Nanobody recognition of a putative pre-16S rRNA nuclease

The target was a putative pre-16S rRNA nuclease from unclassified Flavobacteriales: MSKVIGIDYGKKRIGIAISDIDQKIAFPLITVENNKPIEILKKIIESEKVASIVVGVPINLDGSNTDATEMCFKFHLKLKKEFPKINHFVEDERLTSKLAKRFLNQSHKKKQRGNKKNVDKISASIILENFLIGLN

The starting nanobody, numbered sequentially rather than by an antibody scheme, was: QVQLQESGGGLVQAGGSLRLSCAASGSIRRIYNVDWDRQAPGKQRELVATISRGGITFYADSVKGRFTISRDNAKNTVYLQMNSLKPEDTAVYYCNAVLKASGAPAPEYWGQGTQVTVSS

Predicted starting complex, target first:
Amino acid sequence: MSKVIGIDYGKKRIGIAISDIDQKIAFPLITVENNKPIEILKKIIESEKVASIVVGVPINLDGSNTDATEMCFKFHLKLKKEFPKINHFVEDERLTSKLAKRFLNQSHKKKQRGNKKNVDKISASIILENFLIGLN
Amino acid sequence: QVQLQESGGGLVQAGGSLRLSCAASGSIRRIYNVDWDRQAPGKQRELVATISRGGITFYADSVKGRFTISRDNAKNTVYLQMNSLKPEDTAVYYCNAVLKASGAPAPEYWGQGTQVTVSS
Repeated sequence: MSKVIGIDYGKKRIGIAISDIDQKIAFPLITVENNKPIEILKKIIESEKVASIVVGVPINLDGSNTDATEMCFKFHLKLKKEFPKINHFVEDERLTSKLAKRFLNQSHKKKQRGNKKNVDKISASIILENFLIGLN
Repeated sequence: QVQLQESGGGLVQAGGSLRLSCAASGSIRRIYNVDWDRQAPGKQRELVATISRGGITFYADSVKGRFTISRDNAKNTVYLQMNSLKPEDTAVYYCNAVLKASGAPAPEYWGQGTQVTVSS
């Protein structure tokens, strides 16, 4: 068994989540600035024995594309080119950022609720959790 | 065993329409993303369209507004409606799916392709 990476790809920042080796549980890992993201992912893939990457693809609640929809698909296709030996998936992200913000708002650590880096990596873990449910 | 079978190709005059189908068979638990690719003679294979599990679509610039990808989950089938066809659309069209199936060793599958020929 190998680990799965979940990605919440954004113009400025990338949220990254990772699974356990049995692909049962998703953990927020890190949020990074969107500057040479392939290099960061390459390091994680090599150190963590990653078998699959899932990229969240956002869409409006009515099913129409957002400004980010095409950007996320293009990143997914770039990852397929750069990492052809692992499996590549997309997952629906319609409410993922909303759910991540709700999770943070239920926290009693009020100063951390507005931190966009926390939202991004938690959104990535929700994307990954949805994917892992489909595997099992 | 999982198999993907394309159909619906053929010869059509420019300006015409065709509808391609990609039917998946086997013990399929879930189909994630499905792509339509095409390859013209002497050219590299290129992405035409993709559709996510939830129905989110993406198109190559060369086909936007003319082609529509859709899926019927009850039939495990993905369609490519091709309108306003041009001679430049002449190619073998392949479907590629990422899916989960009982007893399947790998998640990625390719069909054998269907020929589309658009005459002037």

All structures and changes in binding were computed, not measured in the laboratory.

With the swaps R30→T, Y32→T and F58→M, predicted affinity fell sharply. In CDR1, R30 had rested on target G134 and Y32 on target F89 and F131, while F58 in CDR2 had covered the target's helical residues E70, F73, K74 and L77. The variant could not be placed reliably, perhaps because both aromatic rings were gone.

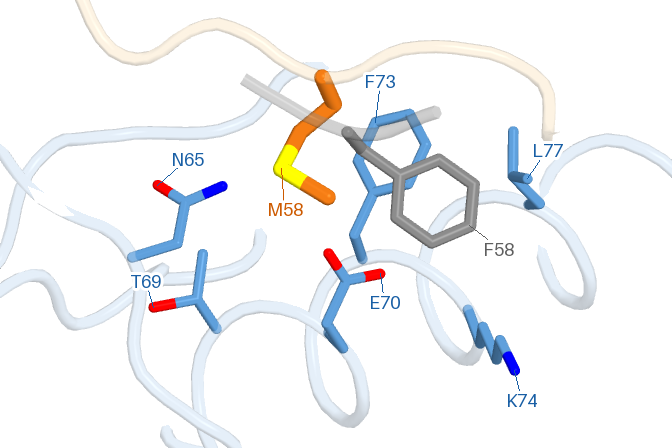
F58→M beside target E70, F73, K74 and L77, with the old side chain gray, the new one orange and target residues blue. Here and below, any dashes link polar atoms that lie close in one sampled model; some don't hold up in repeat predictions, and the text doesn't count them.

Combining D35→L, S52→Y and R53→P left predicted affinity about level, and the starting design remained the parent. Salt bridges from D35 to target K80 and from R53 to target E91 disappeared, but in a shifted pose Y52 lay against target F73 and V90. New packing may have offset the lost charge pairs.

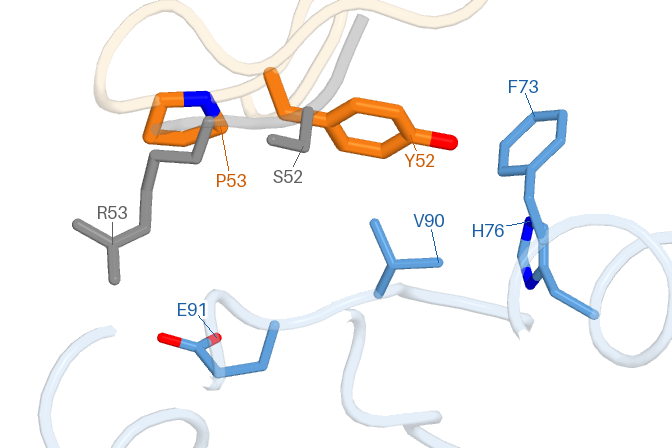
S52→Y and R53→P with target F73, V90 and E91.

The variant bearing R29→N, Y32→I and V98→E was strongly disfavored by the calculation and had no dependable pose. R29 had only grazed target N136, whereas Y32 and the CDR3 residue V98 had both leaned on target F89. Removing a ring and adding a charge beside that nonpolar surface were plausible causes.

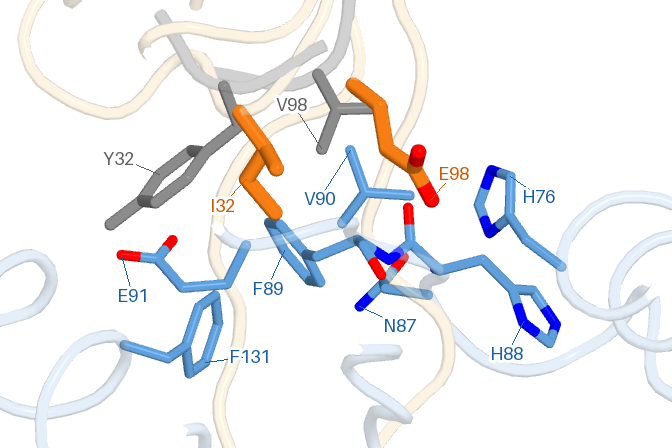
Y32→I and V98→E, laid onto the parent's pose, near target F89 and F131.

After N33→D in CDR1 and G54→Q in CDR2, predicted affinity rose greatly, and this variant became the parent. The pose shifted, with D33 keeping the hydrogen bond to the backbone of target V90 and now meeting target F89. Where glycine had made no lasting contact, Q54 hydrogen-bonded to target E91 and the backbone of target D92. A glutamine amide can both donate and accept such bonds, although neither swap could be credited alone.

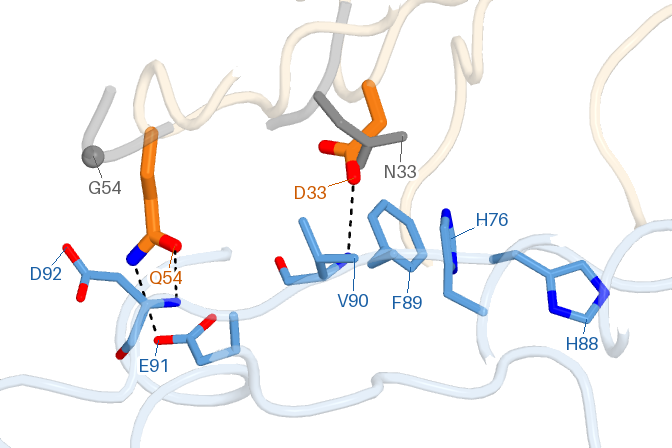
N33→D and G54→Q with target F89, V90, E91 and D92.

A variant with I56→V, K100→H and P105→S was predicted to bind far more weakly. I56 in CDR2 had nestled among target V57, I59, F73 and D92. In CDR3, K100 had made a backbone hydrogen bond to target N87, and P105 had only skimmed the surface. No reliable pose emerged, possibly because valine was too short for the largely nonpolar site.

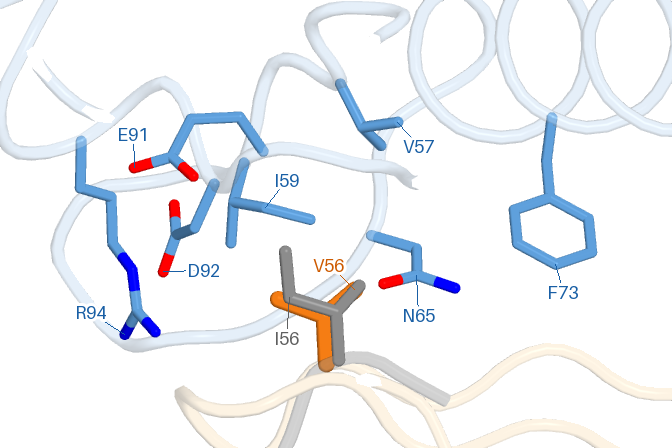
I56→V among target V57, I59, F73 and D92.

The combination I56→L, F58→I and S102→L underperformed in silico. L56 kept target V57 and I59 but lost F73 and D92, and I58 held target F73 without reaching E70. New contacts from L102 to target Q23 and L135 apparently did not make up for the thinner CDR2 packing.

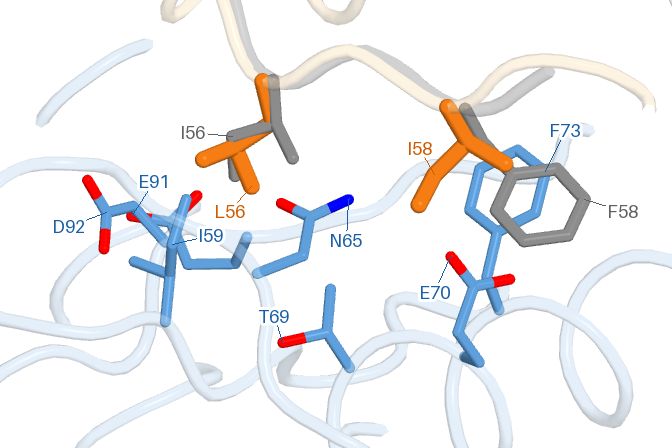
I56→L and F58→I with target I59, E70, F73 and D92.

Predicted affinity decreased steeply with D33→S and A104→T, and the binder's placement became uncertain. A104 had made no lasting contact, so the likelier cause was serine failing to replace D33 against target F89 and the V90 backbone.

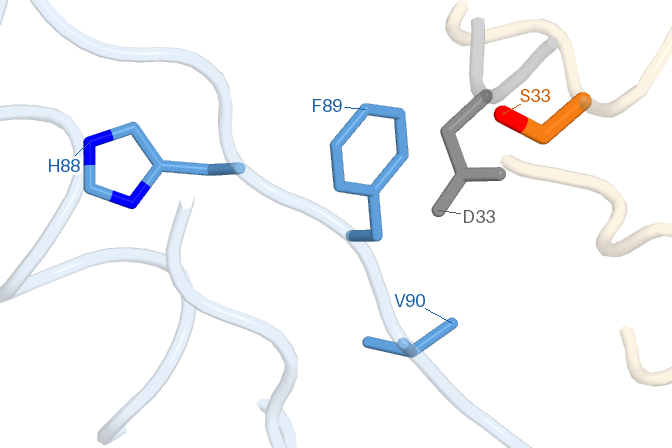
D33→S beside target H88, F89 and V90.

Together, F58→Y, A106→P and P107→G were favored by the calculation and passed into the new parent. Y58 kept target E70 and F73 and also reached L77. In CDR3, P106 made a backbone hydrogen bond to target N87, which alanine had only brushed, and G107 lightly touched the same residue. Tyrosine's polar-tipped ring may have suited the partly charged helix, and proline may have steadied the loop, but their effects were not separated.

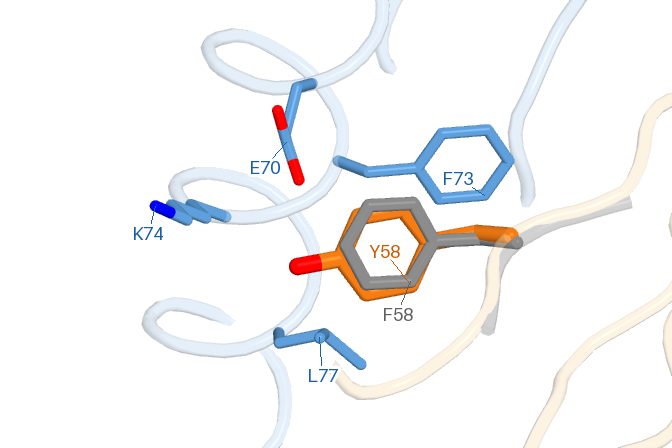
F58→Y against target E70, F73, K74 and L77.

The swaps Y32→F, G55→S and L99→I made little difference to predicted affinity and were not kept. F32 lost the hydrogen bond to the backbone of target L135 but lay against target F89, F131 and L135, suggesting that the ring mattered more than its hydroxyl. Binder positions 55 and 99 formed no persistent contact before or after.

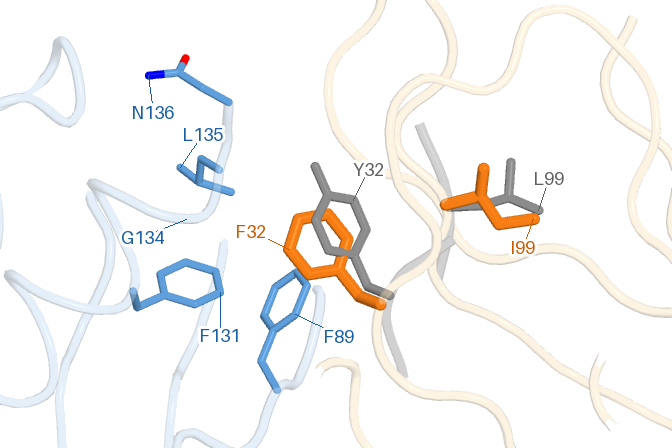
Y32→F and L99→I with target F89, F131 and L135.

With Y32→N and Q54→R, the binder was predicted to bind much more weakly. N32 still touched target F89 but let go of L135. R54 formed a salt bridge with target E91 while giving up the bond to the D92 backbone. The added charge pair seemingly could not repay these losses.

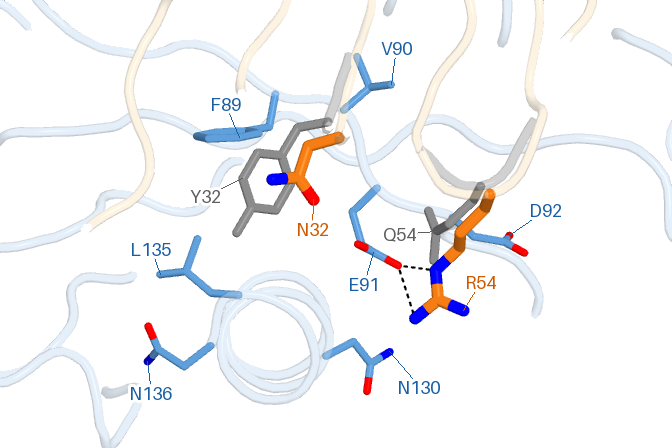
Q54→R and Y32→N with target F89, E91, D92 and L135.

The calculation heavily disfavored D33→Q paired with Y58→F, and gave no trustworthy pose. The longer glutamine may have fitted poorly against target F89 and V90, and losing the hydroxyl beside the target helix may also have contributed.

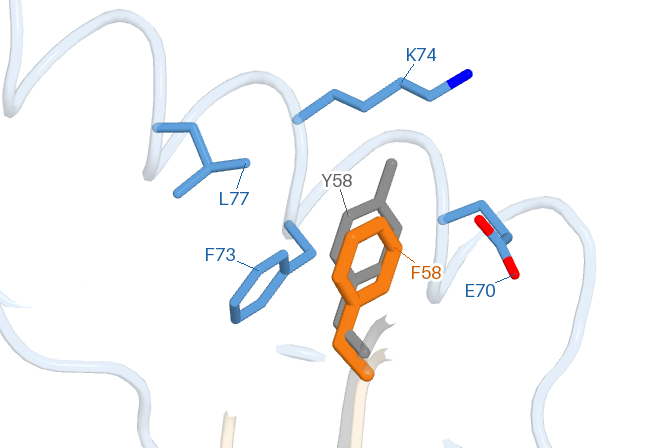
Y58→F near target E70, F73 and L77.

Swapping T50→A, S52→G and Y58→G caused a large fall in predicted affinity. T50 and Y58 had both pressed on target F73, while S52 had just reached target V90. Trimming them probably removed much of the CDR2 surface that met the helix, though no reliable pose was available to show it.

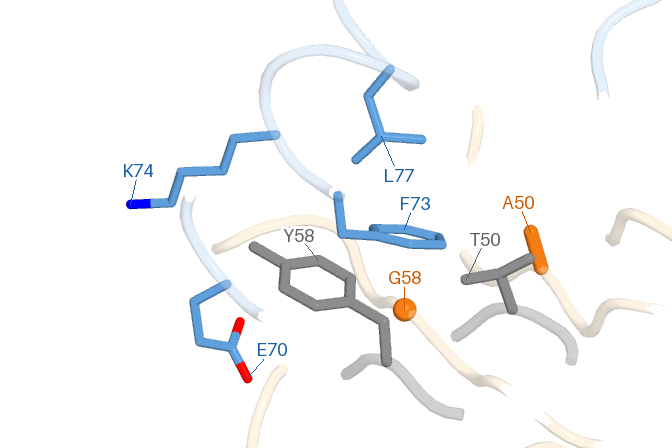
Y58→G and T50→A with target E70, F73 and L77.

Predicted affinity was essentially unchanged by R29→S and S102→I, so the parent stood. Neither position engaged the target consistently with either side chain, which probably explained the tolerance.

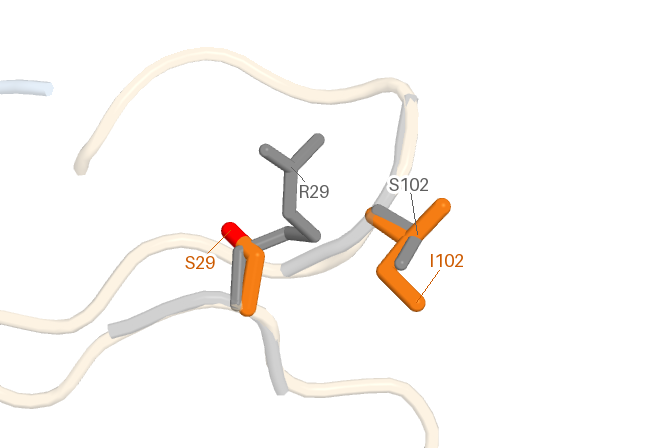
R29→S and S102→I, with no target residue near enough to draw.

The variant carrying S52→V and G107→H underperformed the parent in silico. V52 met target F73, H107 lost glycine's light touch on target N87, and the pose moved. Binder D33 gained a hydrogen bond to target H76 and a salt bridge to target K80 but left F89, while binder Y32 released target L135. The new pose apparently cost more than it gained.

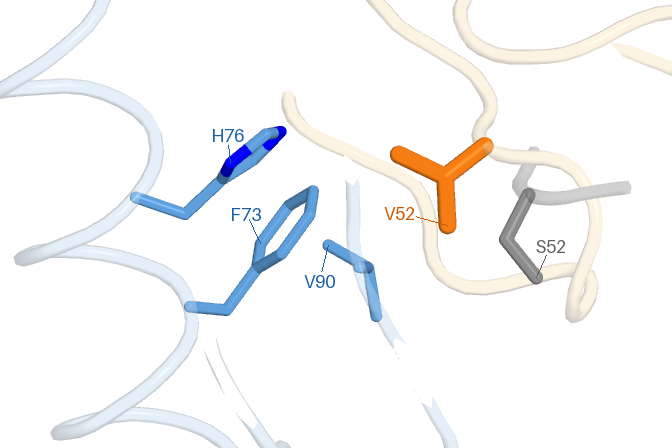
S52→V beside target F73, H76 and V90.

When R30→I, D35→S and R53→Y were combined, predicted affinity decreased greatly. In the parent, R30 had hydrogen-bonded to the backbone of target G134, and D35 and R53 had paired with target K80 and E91. The variant had no well-defined pose. Losing both salt bridges had been tolerated earlier, in another parent and alongside Y52, so their loss might not have been the whole explanation.

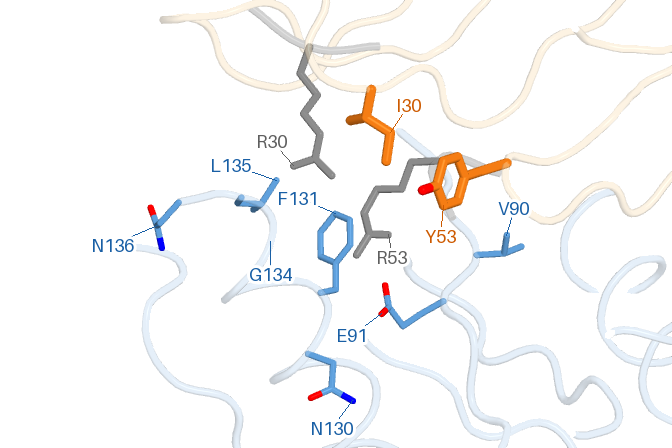
R53→Y and R30→I with target E91, F131 and G134.

The pair D33→N and Y58→F underperformed by a wide margin in silico. N33 bonded to the backbone of target H88 and V90, and F58 still covered the helix, so local contacts did not explain the drop. Elsewhere, binder Y32 lost target L135 and binder Q54 lost the backbone of target D92, hinting at an indirect effect.

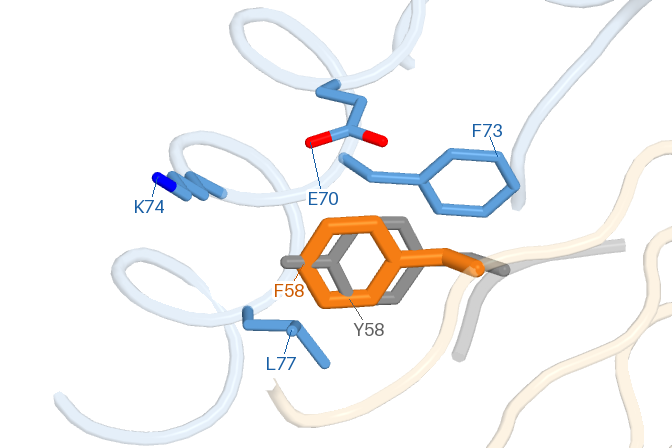
Y58→F alongside target E70, F73, K74 and L77.

A variant combining Q54→G, Y58→F and P106→A was predicted to bind far more weakly. G54 gave up the hydrogen bonds to target E91 and D92, and F58 kept target F73 but exchanged E70 and L77 for V57 and T69. A106 retained the backbone bond to target N87, which made the CDR2 swaps the likelier cause.

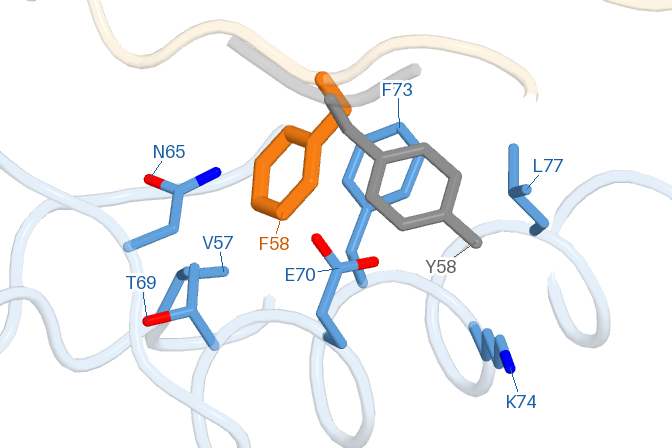
Y58→F with target V57, T69, E70, F73 and L77.

The best design overall carried N33→D, G54→Q, F58→Y, A106→P and P107→G. It had a confidently modelled interface and was predicted to bind far more tightly than the starting nanobody: QVQLQESGGGLVQAGGSLRLSCAASGSIRRIYDVDWDRQAPGKQRELVATISRQGITYYADSVKGRFTISRDNAKNTVYLQMNSLKPEDTAVYYCNAVLKASGAPPGEYWGQGTQVTVSS

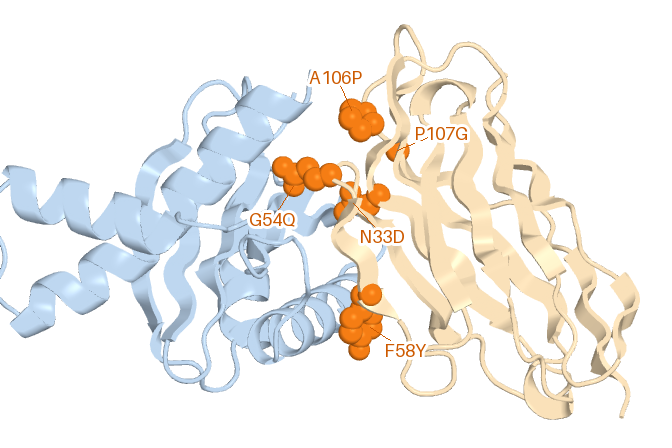
The final complex, with the target pale blue, the binder pale orange and side chains that differ from the start as orange spheres.

The predictions favored a binder that covered the target's nonpolar patches around F73 and F89. At F73 and its neighbors, this meant threonine at binder position 50, isoleucine at 56 and tyrosine at 58, with framework L47 on target L77. Every return to F58 fared much worse, though never as a lone swap. At target F89, it meant an aromatic ring at binder position 32, either tyrosine or phenylalanine, supported by the nonpolar V98.

Around that packing, the favored polar pairings were binder D33 with the target V90 backbone, Q54 with target E91 and the D92 backbone, and R30 with the target G134 backbone. Binder T57 and P106 made backbone bonds to target N65 and N87, while binder D35, R53 and K64 complemented the charges of target K80, E91 and E70. Binder positions 29, 55, 99 and 102 tolerated some change. Although swaps were always assessed in groups, the predictions argued against removing the rings at 32 and 58, reshaping I56, replacing D33 or Q54, or placing a charge at 98.